# Substitutions in a minibinder against a PAS domain-containing protein

The target was a PAS domain-containing protein from Bacilli.

Target sequence: MNEKERYQMLCLVEQSYKHWTEEQLPTPLLEKKDRLRWLDEQSPYGLLVQNTNAEPFFIYANKQAQNIFGYNLEEFLSIPSRKSAPPQKQKDRNLMLENVAMNGISTNYYGTRIDKQGKLFEIEKGIIWKLINESGALIGTAALIYISKV

Starting binder sequence: QSKTNVELYYMYAKVNFQLIKDAGMPEEDLKKLEASWYEKAGKAGKNKREFQILLLELVKALAEVREKAARQ

The two are predicted to dock like this:
Amino acid sequence: MNEKERYQMLCLVEQSYKHWTEEQLPTPLLEKKDRLRWLDEQSPYGLLVQNTNAEPFFIYANKQAQNIFGYNLEEFLSIPSRKSAPPQKQKDRNLMLENVAMNGISTNYYGTRIDKQGKLFEIEKGIIWKLINESGALIGTAALIYISKV
Amino acid sequence: QSKTNVELYYMYAKVNFQLIKDAGMPEEDLKKLEASWYEKAGKAGKNKREFQILLLELVKALAEVREKAARQ
């Protein structure tokens, strides 16, 4: 996934967030190109996108999400999104995703997740929202996540 | 609705302060930075542009601390 493709995805992430919330993603005051680079490479929160397949796969992860889960971008793009949660927590994660499918956004995305090495960690007060294009078509689901201190 | 985003700006500031600490800012300097930031944030109320400016200050501070650490 090259820089142009990553920035096109981040534009959709920002536009869809604004659609559902009427707010901009919380960012430093930066011009668009610098803001997209900051979201991709430097933001303190993780950004993840999954597609609309019956078994969803990740189709984008920013650097912070890669650091949080221990996957690089290519590895993220090769795994089903359900693999980000331990088996006993996957049902709870699915219920949150179904709620977003009905409502467009959730500002209380939380739960136990699992990294590449099998280490469990908690996310809290995350945000998930539908990604829609200009014609209103569903492209995927975005998640804004972070962890507090280890 | 805008209330939700204000809480997010505060949470992101906390993450940035931890990154600045981990990058090697002395604790006394960090306490001064935190106090100054939270005072300005309180005065910003719900002004999104002010919070964007405040976050940019933390991004610059982190970059400066990391640059100093890399030179040592």

All structures and outcomes described here were predicted computationally, not measured by experiment.

## 1. Candidate Q52L

Binder Gln52, in helix 3, hydrogen-bonded to target Gln24 and lay against target Leu29, with which it also shared a backbone hydrogen bond. Replacing it with leucine made the modelled interaction much weaker, and the starting design remained the parent, the best design so far. The candidate could not be placed reliably on the target. Leucine has no side-chain amide, so loss of the bond to Gln24 was a likely cause.

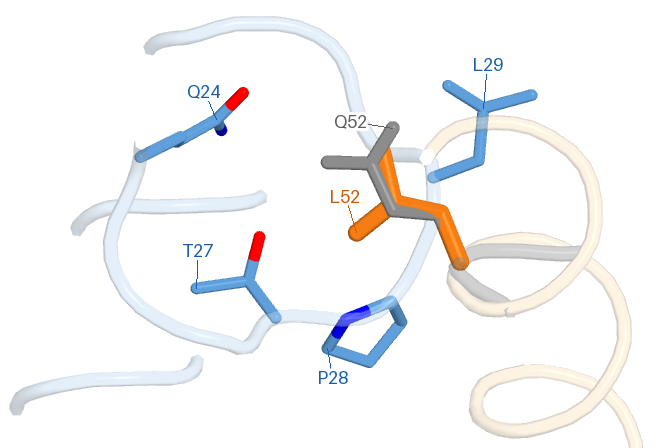
Q52L overlaid on the parent's pose, with the old side chain in gray, the new one in orange, and target Gln24, Thr27, Pro28 and Leu29 in blue. Throughout, dashed lines are the polar contacts of just the one model drawn; the discussion ignores those that don't recur across predictions.

## 2. Candidate L56A

Leu56, one turn further along binder helix 3, rested on Pro28 and Leu30 of a target loop. Alanine at this position was disfavored by the calculation, and the parent was retained. No dependable binding geometry emerged, but a methyl group was probably too short to cover these nonpolar residues.

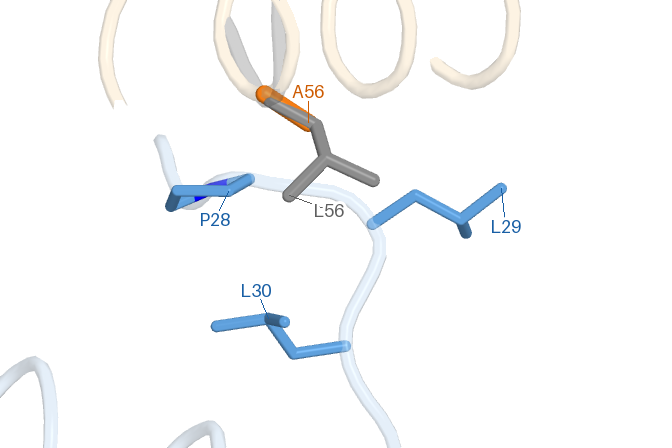
L56A superimposed on the parent's pose beside target Pro28, Leu29 and Leu30.

## 3. Candidate L8D and Y9R

Two neighbors in binder helix 1 were replaced: Leu8, which contacted target Pro26 and Ile127, and Tyr9, which also touched Pro26. Together the substitutions were predicted to weaken binding greatly, and neither was kept. The position of the binder became uncertain. Burying charged groups against nonpolar side chains is costly and may explain the result, although the two effects could not be separated.

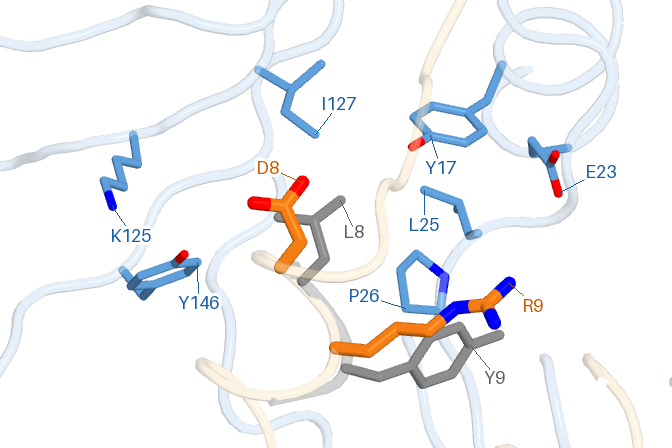
L8D and Y9R overlaid on the parent's pose, with target residues including Pro26, Lys125, Ile127 and Tyr146.

## 4. Candidate L56E

This substitution put glutamate where binder Leu56 met target Pro28 and Leu30. The modelled interaction became weaker, leaving the parent unchanged. As with alanine, the calculation gave no trustworthy complex. Glutamate has the length that alanine lacks, which suggested that this site needed nonpolar character as well as reach.

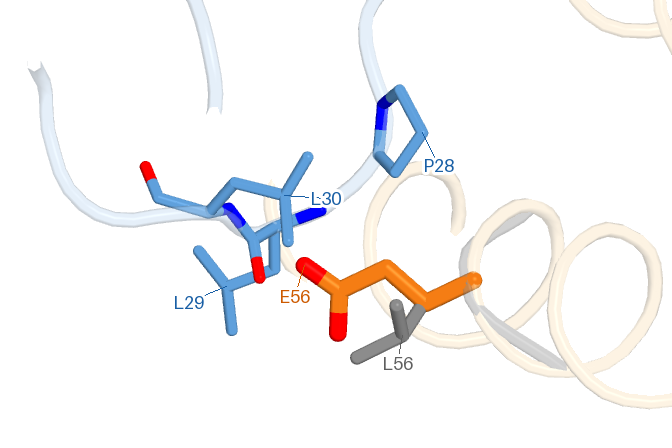
L56E placed on the parent's pose next to target Pro28, Leu29 and Leu30.

## 5. Candidate N16Y

Asn16 in binder helix 1 only grazed target Pro44. The calculation favored tyrosine here, and the candidate became the parent. Tyr16 lay against target Trp38 and Pro44 and formed a hydrogen bond to Trp38. The larger side chain apparently spanned a gap that asparagine left open, offering both a ring for packing and a polar tip.

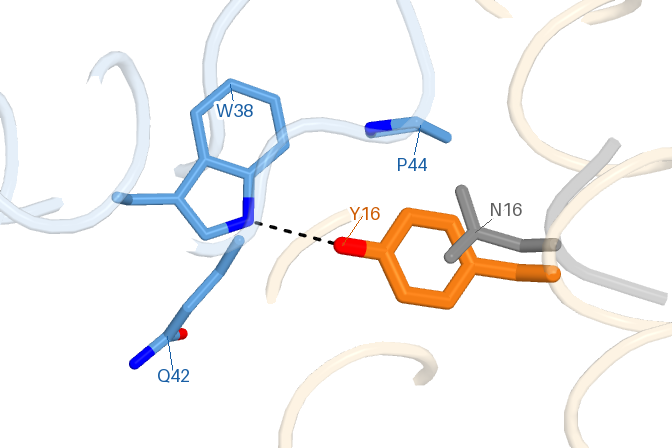
N16Y with target Trp38, Gln42 and Pro44.

## 6. Candidate S2Y and Q52F

Ser2, in the binder's N-terminal loop, had no persistent contact with the target, whereas binder Gln52 engaged target Gln24 and Leu29. Changing them to tyrosine and phenylalanine, respectively, was strongly disfavored by the calculation, so the parent stood. New contacts could not be assigned with confidence. The result resembled that of Q52L and was consistent with a need for the glutamine amide, but a contribution from S2Y could not be excluded.

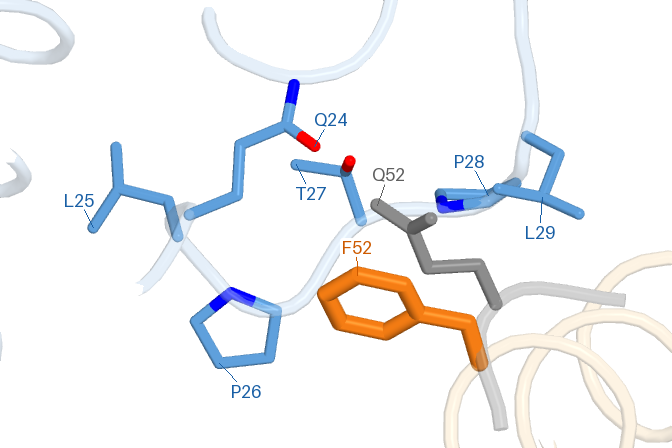
Q52F alongside the target segment from Gln24 to Leu29.

## 7. Candidate Y12A

Tyr12 in binder helix 1 contacted target Pro26, Tyr45 and Tyr146. With alanine in its place, the modelled interaction became much stronger, and the substitution was carried forward. The backbones of binder Ala12 and Leu8 both formed hydrogen bonds to target Tyr146, and Leu8 gained packing against target Lys125 and Tyr146. Despite its own contacts, the bulky ring had probably prevented helix 1 from settling closely against the target.

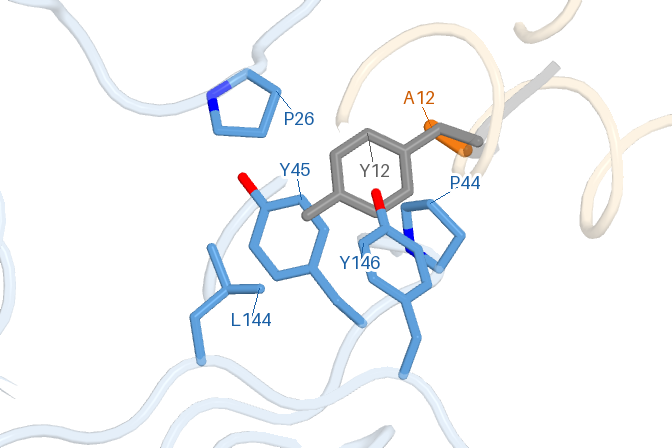
Y12A among target Pro26, Pro44, Tyr45, Leu144 and Tyr146.

## 8. Candidate T4L and M11H

Both substitutions lay in binder helix 1, where the Thr4 backbone hydrogen-bonded to target Glu23 and Met11 stretched across target Glu124, Lys125 and Tyr146. The pair was predicted to weaken binding and was dropped.

Leu4 touched target Thr107, but the bond to Glu23 was absent. His11 hydrogen-bonded to Glu124 and still met Lys125 and Tyr146, while binder Leu8 lost its contact with Lys125. A rigid, polar ring may have fitted this surface less well than flexible methionine, though either substitution could have been responsible.

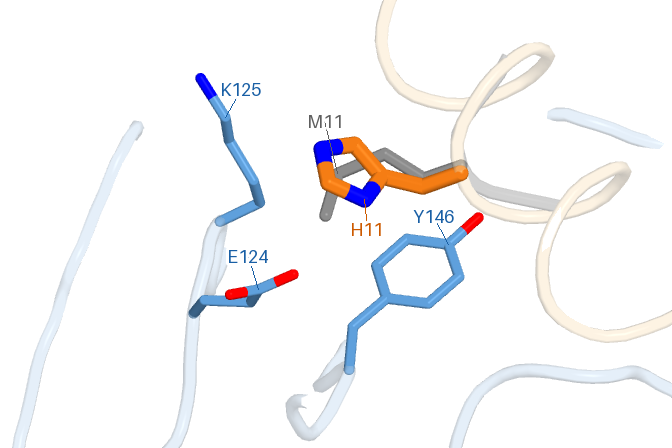
M11H with target Glu124, Lys125 and Tyr146.

## 9. Candidate Q1M and L19R

Neither Gln1 at the binder's N terminus nor Leu19 in helix 1 touched the target consistently. Introducing methionine and arginine, respectively, was predicted to strengthen binding, and this candidate became the parent.

Arg19 hydrogen-bonded to the backbone of target Gln42 and Ser43 and also to target Gln64, while Met1 merely brushed target Glu23. Nearby, binder Ser2 gained a backbone hydrogen bond to Glu23, and binder Asn5 gained packing against Glu23 and a hydrogen bond to target Tyr17. The reach and multiple donor groups of arginine offered a plausible explanation, but contacts increased near both substitutions, and neither was examined alone.

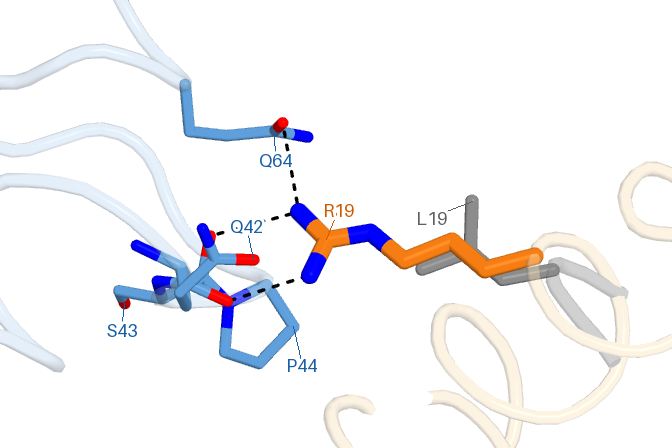
L19R with target Gln42, Ser43, Pro44 and Gln64.

## 10. Candidate N5Q

Asn5 in binder helix 1 lay against target Tyr17 and Glu23, with hydrogen bonds to Tyr17 and the backbone of target Gln24. Lengthening it to glutamine left the modelled interaction about the same, and the parent was kept. Gln5 reproduced these contacts, although binder Leu8 no longer touched target Leu144. The site seemed to accept an amide on either length of side chain.

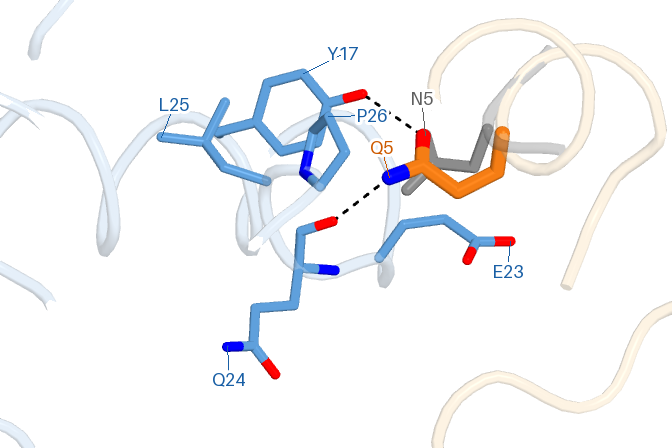
N5Q near target Tyr17 and the segment from Glu23 to Pro26.

## 11. Candidate L55I

Leu55 in binder helix 3 sat against target Thr27, Pro28 and Trp38. Isoleucine was neither clearly favored nor disfavored by the calculation and was not adopted. Ile55 retained only the contact with Pro28, suggesting that the other contacts made from this position contributed little.

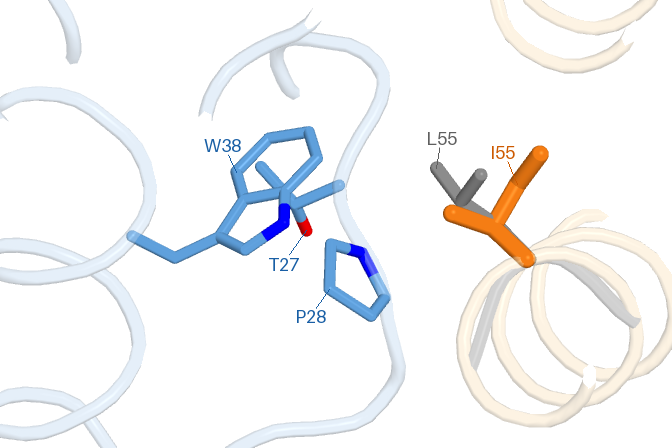
L55I beside target Thr27, Pro28 and Trp38.

## 12. Candidate A12E

Binder Ala12 touched target Pro44, and its backbone hydrogen-bonded to target Tyr146. Glutamate made the modelled interaction much weaker, so alanine stayed. No reliable arrangement of the complex was obtained. Taken with the result for tyrosine, this pointed to a tight space best suited to a small residue, where glutamate would also incur the cost of burying a charge.

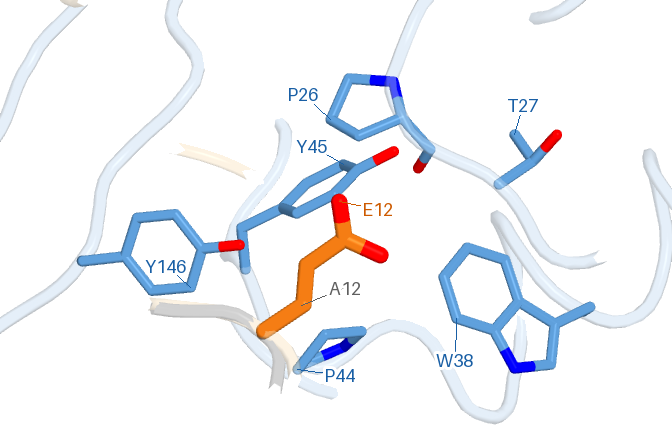
A12E overlaid on the parent's pose, with target residues including Pro26, Pro44, Tyr45 and Tyr146.

## 13. Candidate M11K

Binder Met11, which covered Glu124, Lys125 and Tyr146 on the target's strands, was changed to lysine. The calculation strongly disfavored this substitution, and the parent was retained. The binding mode was left unresolved. Lysine is long and flexible like methionine, so its charge was the likelier problem, perhaps through partial burial or repulsion from Lys125. A preference for a nonpolar residue would also fit the earlier candidate containing histidine.

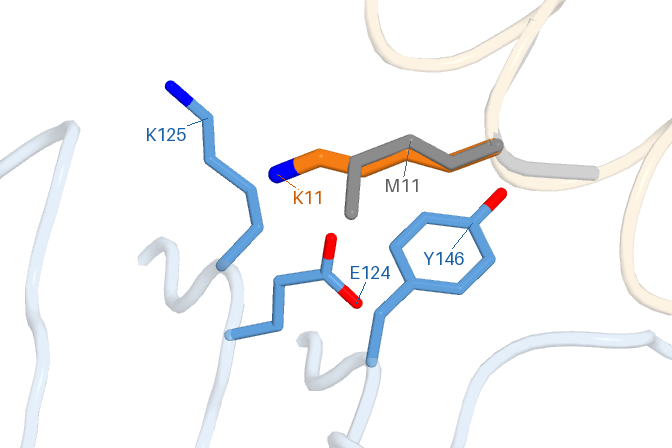
M11K superimposed on the parent's pose beside target Glu124, Lys125 and Tyr146.

## 14. Candidate R66Q

Arg66, late in binder helix 3, made only marginal contact with target Gln42. Predicted binding was essentially unchanged with glutamine, and the substitution was not carried forward. Gln66 had no lasting contact with the target, consistent with a peripheral position of little importance to the interface.

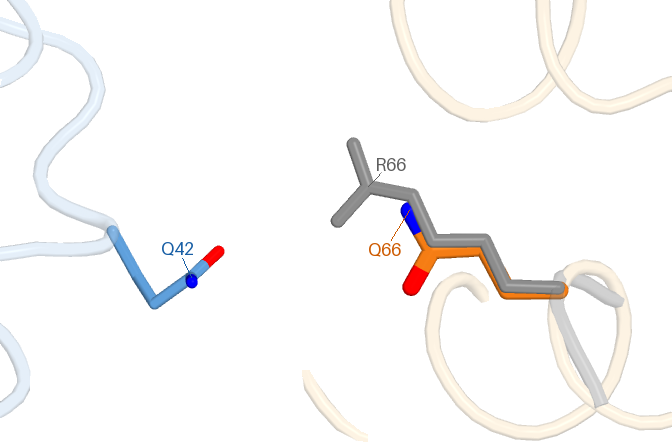
R66Q near target Gln42.

## 15. Candidate K14L and L56F

Lys14 in binder helix 1 scarcely reached target Glu124, while Leu56 in helix 3 rested on target Pro28, Leu29 and Leu30. With leucine at 14 and phenylalanine at 56, the modelled interaction was comparable to that of the parent, which was kept. Leu14 made no regular target contact, and Phe56 covered Pro28 and Leu30. Unlike alanine or glutamate, another large hydrophobic residue appeared adequate at 56, although the two substitutions might have offset each other.

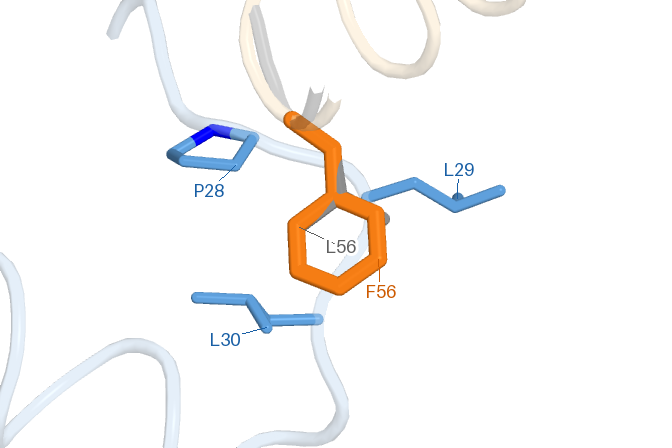
L56F with target Pro28, Leu29 and Leu30.

## 16. Candidate L8Y

Binder Leu8 was surrounded by target Pro26, Lys125, Ile127, Leu144 and Tyr146, with a backbone hydrogen bond to Tyr146. Tyrosine was predicted to weaken binding and was not retained.

Tyr8 preserved these contacts and added a hydrogen bond to the Lys125 backbone, and binder Lys48 gained packing and a salt bridge with target Glu23. However, binder Ser2 lost its backbone bond to Glu23, and binder Asn5 lost both its packing against Glu23 and its bond to target Tyr17. The larger ring may have displaced the start of helix 1, at a cost that outweighed the gains.

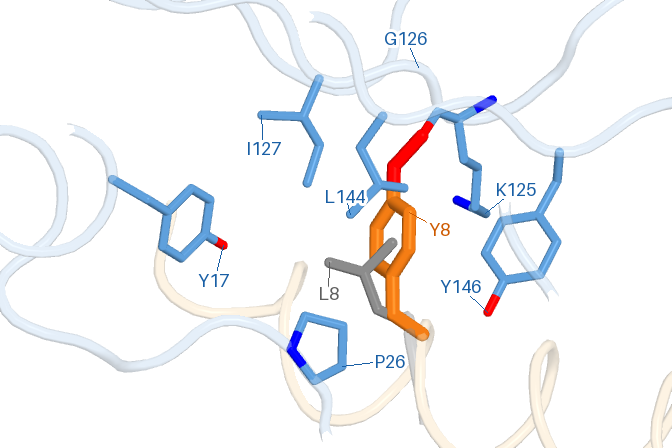
L8Y among target residues including Tyr17, Pro26, Lys125, Ile127, Leu144 and Tyr146.

## Final design and interface preferences

The best design overall was candidate 9, which carried Q1M, Y12A, N16Y and L19R. Its modelled interaction was much stronger than that of the starting design, and its interface was predicted with confidence.

Final binder sequence: MSKTNVELYYMAAKVYFQRIKDAGMPEEDLKKLEASWYEKAGKAGKNKREFQILLLELVKALAEVREKAARQ

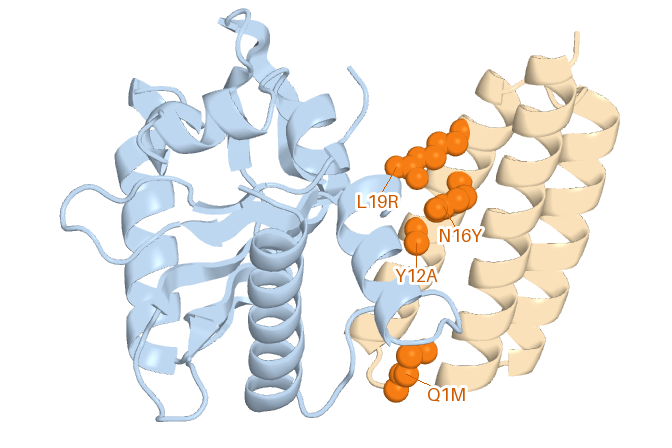
The whole final complex, with the target in pale blue, the binder in pale orange and the side chains that differ from the start as orange spheres.

Along binder helix 1, the predictions favored leucine at 8 and methionine at 11 against the target's strands, with a small alanine at 12 that appeared to let the backbone approach target Tyr146. They also favored tyrosine at 16, reaching target Trp38 and Pro44, and arginine at 19, bonded to target Gln42, Ser43 and Gln64, although arginine was assessed only together with Met1. Either asparagine or glutamine served at 5, beside target Tyr17.

Along binder helix 3, the calculation preferred glutamine at 52, facing target Gln24, and a sizeable hydrophobic residue at 56, over target Pro28 and Leu30. Position 55 accepted leucine or isoleucine, and the changes tried at peripheral positions 14 and 66 seemed to matter little.

The predictions argued against charged residues at binder positions 11, 12 and 56, and against the charged pair at 8 and 9. They likewise disfavored a hydrophobic replacement at 52, truncation at 56, and tyrosine at 8 or 12, where a large ring made contacts of its own but apparently cost its neighbors theirs.